# Mutating a minibinder against a Micrarchaeota acyltransferase

The target was an acyltransferase from unclassified Candidatus Micrarchaeota, possibly a single domain of it.

Target sequence: MFISASRYAPSLALKRFLLRMTGMKVGKDAAVGLMAMFDVFYPELIELGENCIIGYNVTILAHEFLRDGLRTGKTIVGKDAMVGANATVLAGVEIGDGAVVSAASLVDGDVPADSFAKGNPMQVLKRAEYFNK

Starting binder sequence: SAQHFNKEEEVQLNRILSIIQRVLGLSDENVELLRSVAGKALIENISGMSDKEAEAFVEKQRDSFAEFLDAVRQDLKQGMTKAELAEMVKNN

All structures and binding effects described here were predictions drawn from computer-built interfaces, and none was measured.

Step 1. Ser64Asp made a far poorer predicted binder. Ser64, in binder helix 3, had just grazed the target's Phe17, Arg20 and Met21, and with aspartate there the binder could not be placed reliably. A carboxylate near an arginine looks attractive, but here it probably crowded the neighbouring nonpolar side chains or was costly to bury against them. The starting design remained the running best.

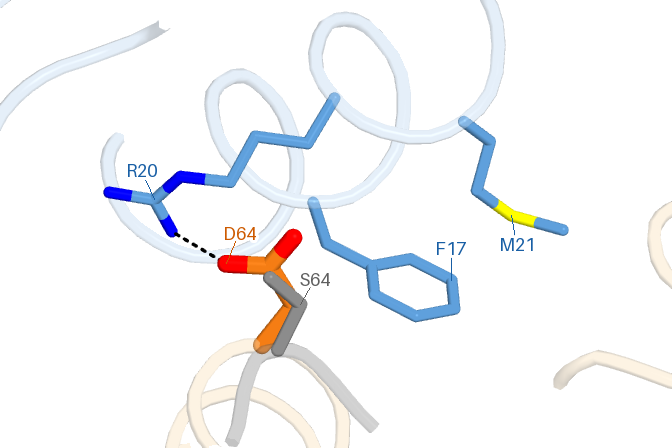
Ser64Asp beside target Phe17, Arg20 and Met21, with the old side chain in gray, the new one in orange and the target's residues in blue. Each close-up shows one of several predicted models, with close polar atoms joined by dashes; only those that persist from model to model count as bonds in the text.

Step 2. Gln21Lys was predicted to be tolerated, ranking about level with the running best. Neither side chain at this position in binder helix 1 made a lasting contact with the target, so the added charge had no evident partner. Elsewhere, binder Asn45 lost touch with target Thr22 at no apparent cost. The mutation was not kept.

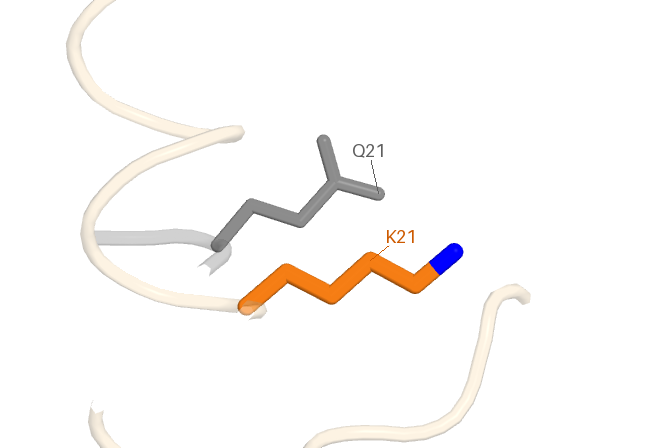
Gln21Lys, with no target residue near enough to be drawn.

Step 3. Phe68Gly was predicted to destabilize the complex severely and was discarded. The ring of Phe68, in helix 3, had rested against target Leu14 and Phe17, and without it no dependable binding mode emerged. Glycine presumably left a hole over this hydrophobic patch, and it may also have loosened the helix.

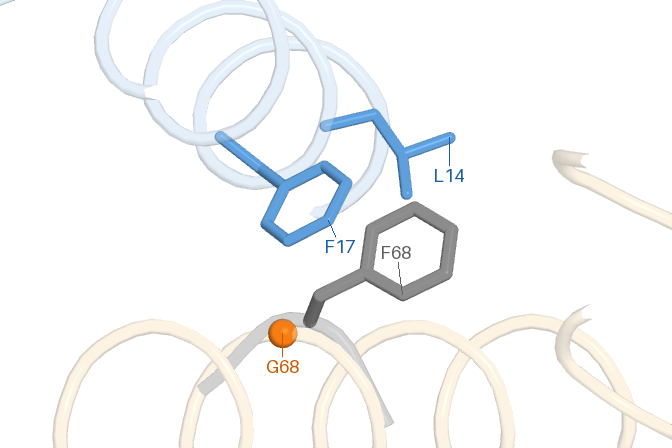
Phe68Gly laid onto the earlier design's pose, with target Leu14 and Phe17.

Step 4. With Gln61Pro and Glu67Asp together, predicted affinity fell sharply. In helix 3, Gln61 had lain against target Met21, while Glu67 had formed salt bridges with Arg16 and Arg20. The variant's position on the target was uncertain. Proline tends to break a helix, and aspartate keeps the charge but shortens its reach, so either could have been responsible. Neither was retained.

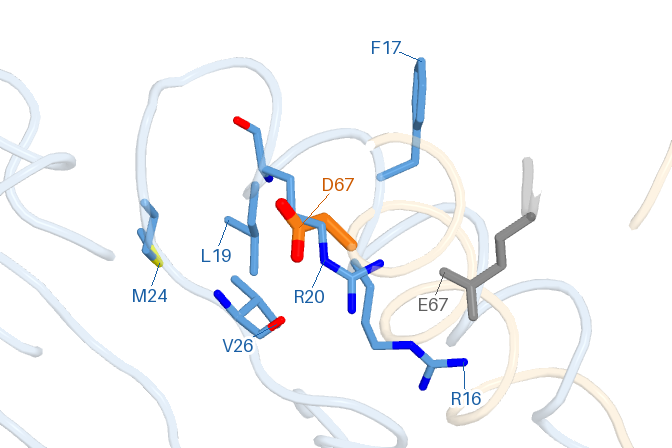
Glu67Asp in the variant laid onto the earlier design's pose, with target residues including Arg16, Phe17 and Arg20.

Step 5. Phe57Ile ranked lower than the running best and was dropped. Isoleucine at this helix 3 position still met target Met21, but the binder shifted. Its Gln61 and Ser64 gained contacts with target Arg20, while Asn45 came away from Met21 and Thr22, and Glu67 approached the like-charged target Asp29. A branched aliphatic side chain apparently seated the binder less well than the flat ring.

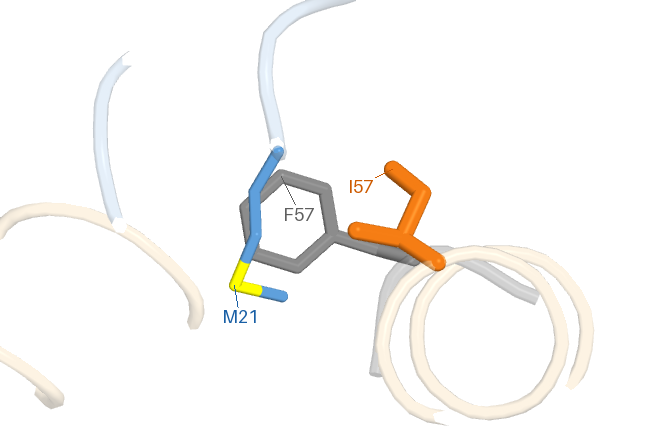
Phe57Ile at target Met21, with the old binder laid onto the new pose.

Step 6. Glu67Trp was predicted to be highly damaging. It replaced the carboxylate that paired with target Arg16 and Arg20 by a bulky neutral ring, and the modelling no longer settled on a trustworthy complex. This single mutation suggested that the charge pairing mattered, although bulk could have added to the harm. Glu67 stayed.

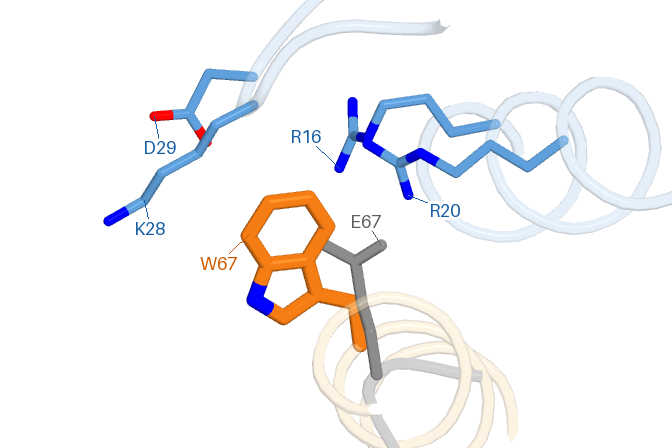
Glu67Trp with target Arg16, Arg20, Lys28 and Asp29.

Step 7. Glu67Gln combined with Val72Ile gave a poorer predicted binder. Glutamine has about the length of glutamate but cannot form salt bridges with target Arg16 and Arg20. Val72, also in helix 3, had only brushed target Leu14. The variant had no well-defined placement, and although the lost charge was the likelier cause, the isoleucine could not be cleared. Both were set aside.

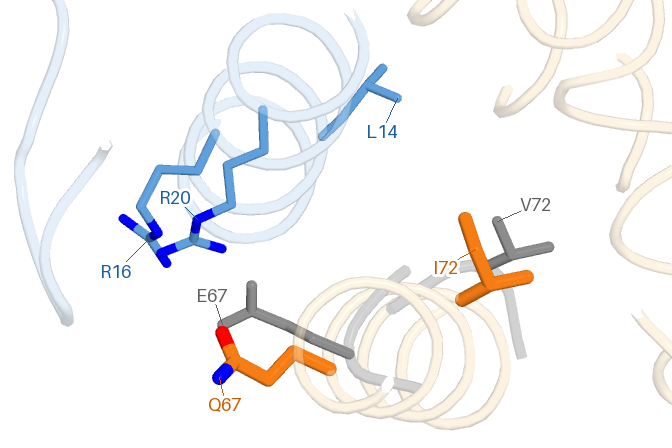
Glu67Gln and Val72Ile with target Leu14, Arg16 and Arg20.

Step 8. Predicted affinity fell with Phe68Leu. Leucine still reached target Leu14 and Phe17, but the binder moved, parting its Asn45 from Thr22 and its Phe65 from Met21. The penalty was milder than with glycine, which suggested that a smaller hydrophobic side chain only partly filled the space of the ring. The starting design was still the running best.

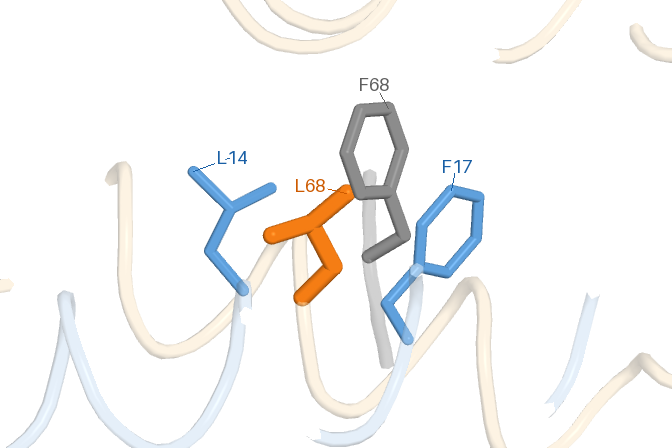
Phe68Leu against target Leu14 and Phe17.

Step 9. Ile46Leu was predicted to be advantageous and became the running best. In helix 2, isoleucine had made no consistent target contact, whereas leucine came lightly against target Met21. So faint a contact hardly explained the gain. Leucine is the better helix former and may have improved the binder's own packing at the edge of the interface.

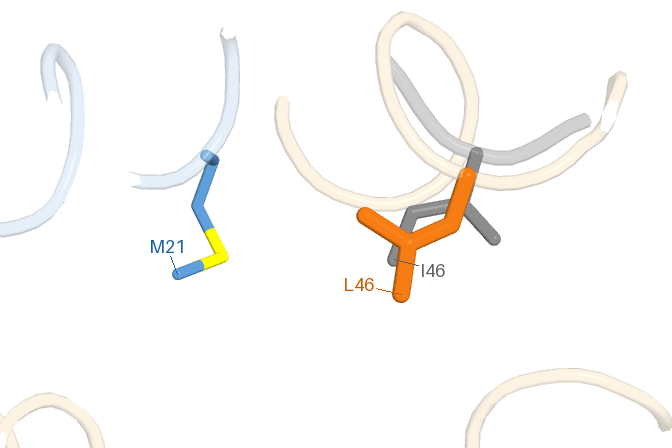
Ile46Leu near target Met21.

Step 10. Glu67Asn with Ala71Gln ranked lower than the Leu46 design. Glu67 had touched target Ala13 as well as pairing with Arg16 and Arg20, and the shorter, neutral asparagine held none of these contacts. One turn along helix 3, Ala71 had skimmed target Pro10, Ala13 and Leu14, and glutamine sat more firmly on Pro10 and Ala13. That packing probably failed to repay the lost salt bridges, though the mutations were not separated. Neither was carried forward.

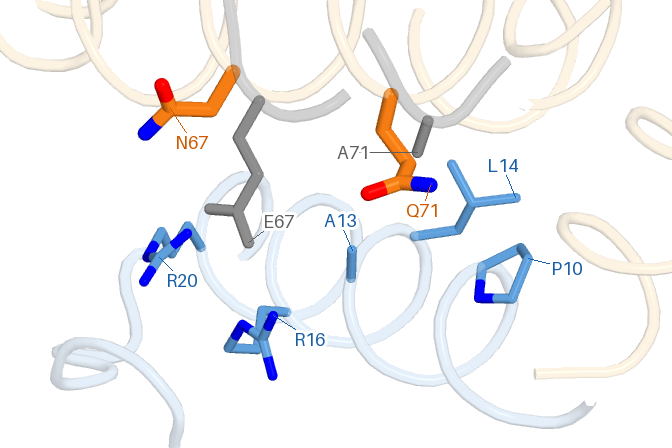
Ala71Gln and Glu67Asn with target Pro10, Ala13, Leu14, Arg16 and Arg20.

Step 11. Predicted affinity rose with Asp75Tyr. Aspartate, late in helix 3, had met only target Pro10. Tyrosine spread over Pro10, Ser11 and Leu14 and hydrogen-bonded to the backbone of Arg7 and Ser11. Binder Ala71 also closed onto Pro10, while Met88 gave up Ser11. The site seemed to suit a ring that could cover nonpolar surface and present a hydroxyl to the main chain. Tyr75 joined Leu46 in the running best.

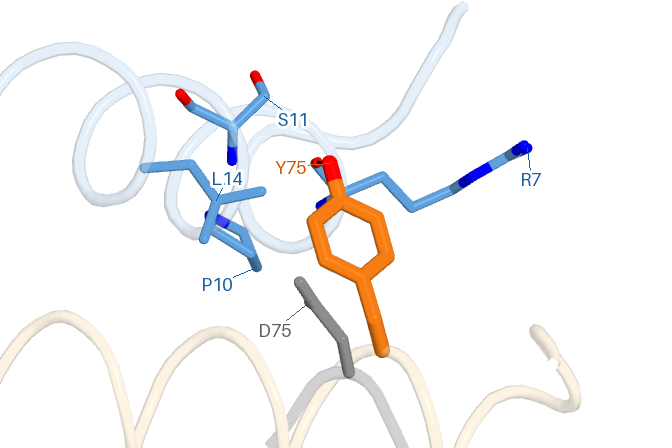
Asp75Tyr with target Arg7, Pro10, Ser11 and Leu14.

Step 12. Glu67Ala produced a much poorer predicted binder and was rejected. Trimming the side chain removed the group that paired with target Arg16 and Arg20, and no credible docking remained. Alanine is small and comfortable in a helix, so neither crowding nor helix disruption was a likely cause. This was the clearest sign that the glutamate's charge pairing anchored the binder.

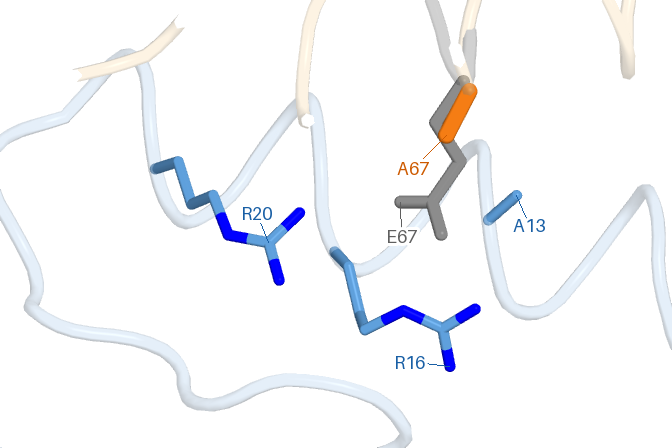
Glu67Ala with target Ala13, Arg16 and Arg20.

Step 13. Phe57Lys ranked far lower than the running best. Lysine kept the contact with target Met21 and added a hydrogen bond to its backbone, and binder Leu46 pressed closer to the same methionine. However, Gln61 lost Met21 and Asn45 lost Thr22. A flexible, charged side chain was probably a poor substitute for the ring in organizing this cluster, so Phe57 stayed.

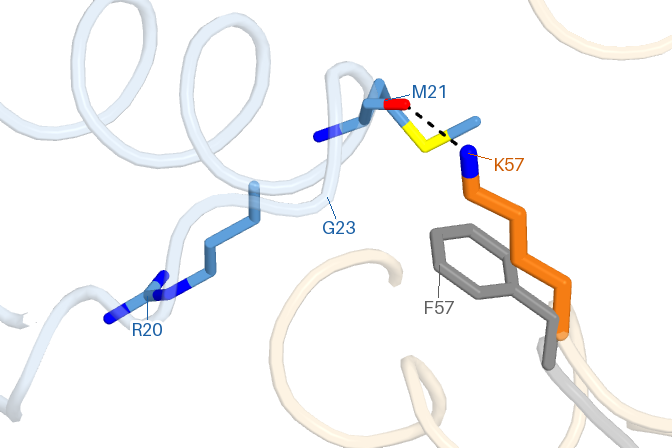
Phe57Lys with target Arg20, Met21 and Gly23.

Step 14. Ala41Leu left predicted affinity essentially unchanged. Alanine in helix 2 had been at the fringe of target Leu18, and leucine extended onto Phe17, Leu18 and Met21. The chemistry matched, yet the extra hydrophobic contact brought no benefit, for reasons the contacts did not reveal. The running best kept its alanine.

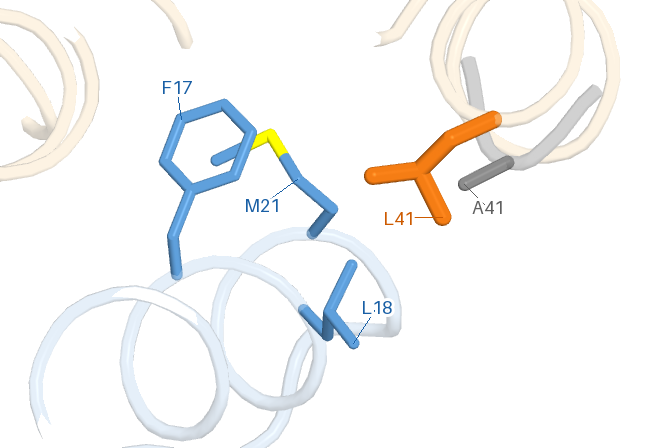
Ala41Leu with target Phe17, Leu18 and Met21.

Step 15. Ser64Gly was predicted to be tolerated, with no real change in rank. In the running best, Ser64 by now hydrogen-bonded to target Arg20, whereas glycine only skirted Phe17 and Arg20. Binder Glu67 also drew near target Asp29, and Asn45 left Thr22. The hydrogen bond thus appeared dispensable, and the contrast with aspartate suggested that being small and uncharged mattered more. Serine was retained.

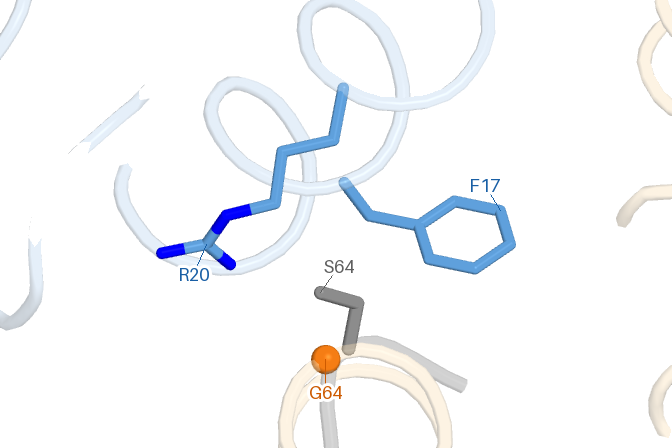
Ser64Gly near target Phe17 and Arg20.

Step 16. Phe57Tyr was predicted to destabilize the complex strongly and was not kept. The ring stayed on target Met21, and tyrosine gained a hydrogen bond to the backbone of Arg20. As with lysine, though, binder Gln61 slipped off Met21 and Asn45 off Thr22. Satisfying a polar tip may have pulled the cluster out of position. Together with the isoleucine result, this pointed to a need for both aromatic shape and a nonpolar edge.

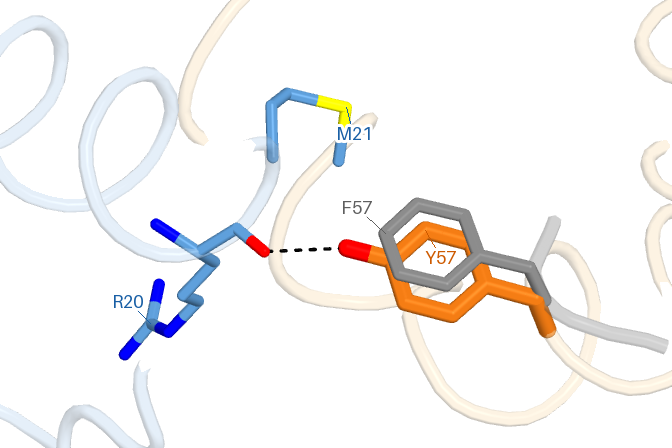
Phe57Tyr with target Arg20 and Met21.

Step 17. Asn30Asp together with Asn92Met made a better predicted binder. Position 30, in helix 2, had no regular target contact before or after. At the binder's C-terminus, Asn92 had touched target Lys15 and Leu18, with a backbone hydrogen bond to Lys15. Methionine preserved all of this and also reached Ser11 and Leu14. Its longer nonpolar side chain was the more plausible source of the gain, but it was never tested alone. Both mutations entered the running best.

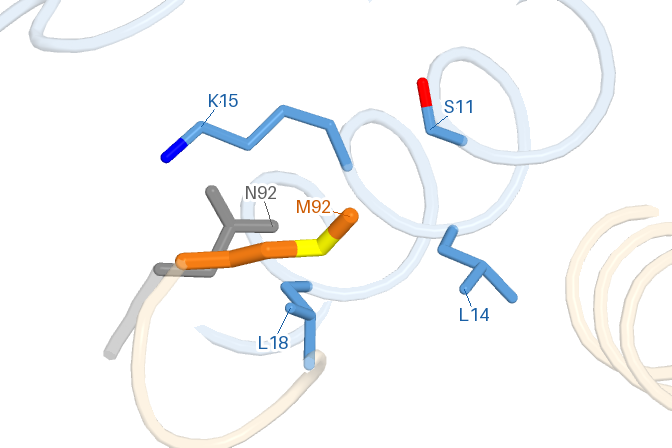
Asn92Met with target Ser11, Leu14, Lys15 and Leu18.

Step 18. Met80Trp was predicted to be damaging and was discarded. Met80, in the loop after helix 3, had lightly touched target Arg7, and tryptophan found no stable contact. Binder Tyr75 lost its packing against Arg7, Gln78 its hydrogen bond to the Ser6 backbone, and Ser64 its hydrogen bond to Arg20. The large ring may have disturbed the loop and the way the adjoining helix met the target.

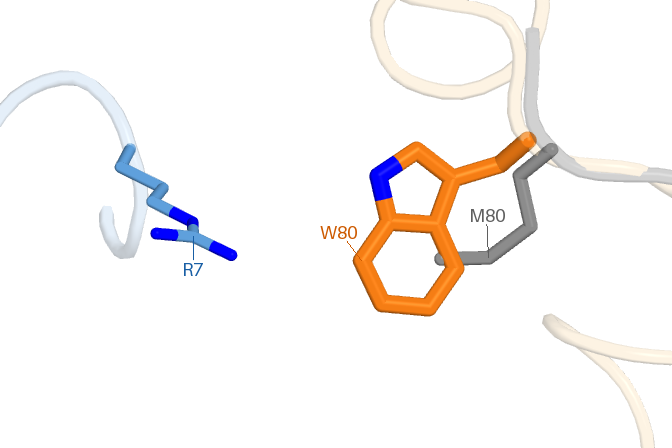
Met80Trp near target Arg7.

Step 19. Leu42Arg with Phe68Tyr ranked far lower, leaving the running best unchanged. Leu42, in helix 2, had bordered target Phe17 and Met21, and Phe68 had covered Leu14 and Phe17. The variant could not be positioned with any certainty. Each mutation brought a polar group to the hydrophobic centre of the interface, which was probably unfavourable, but their shares of the loss were unknown.

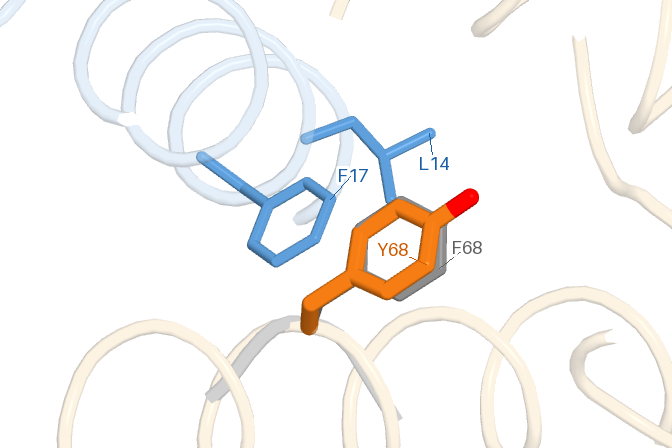
Phe68Tyr in the variant laid onto the earlier design's pose, with target Leu14 and Phe17.

The best design overall came from step 17 and carried Asn30Asp, Ile46Leu, Asp75Tyr and Asn92Met. It ranked far higher than the starting binder, and its interface was predicted with confidence.

Final binder sequence: SAQHFNKEEEVQLNRILSIIQRVLGLSDEDVELLRSVAGKALIENLSGMSDKEAEAFVEKQRDSFAEFLDAVRQYLKQGMTKAELAEMVKNM

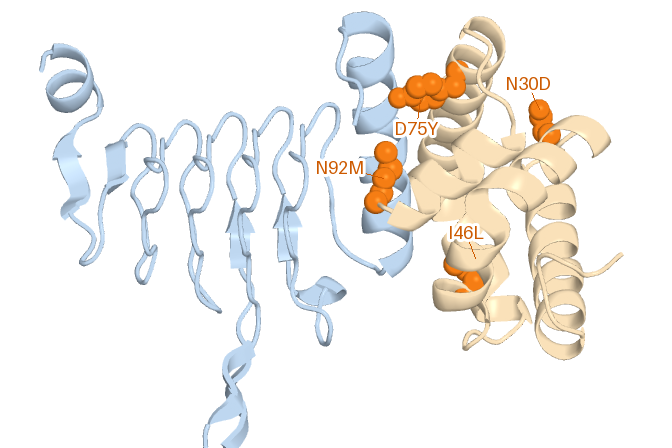
The whole final complex, with the target in pale blue, the binder in pale orange and the side chains that differ from the start as orange spheres.

The predictions favoured a binder that covered the target's helical surface from Ser6 to Thr22, mainly through helix 3. At its centre, target Leu14, Phe17, Leu18 and Met21 called for hydrophobic partners. Phenylalanine was preferred at binder positions 57 and 68, supported by Phe65, Val89 and the packing of Asn45 and Gln61, with leucine preferred to isoleucine at 46. Beside this patch, target Arg16 and Arg20 called for a long acidic side chain, supplied by Glu67. Towards Pro10 and Ser11, the models favoured tyrosine at 75, combining ring packing with hydrogen bonds to the target backbone. Methionine at 92 probably helped, although its gain came together with Asp30.

The predictions argued against removing the charge at 67, shrinking Phe68, putting a polar tip or a branched side chain at 57, and placing tryptophan at 80. Position 64 fared best when small and uncharged. On less separable evidence, proline within helix 3 and polar groups at 42 or 68 were also best avoided. A new hydrogen bond or extra packing did not in itself raise predicted affinity, and the favoured designs were those that extended the interface while leaving the phenylalanines and the glutamate in place.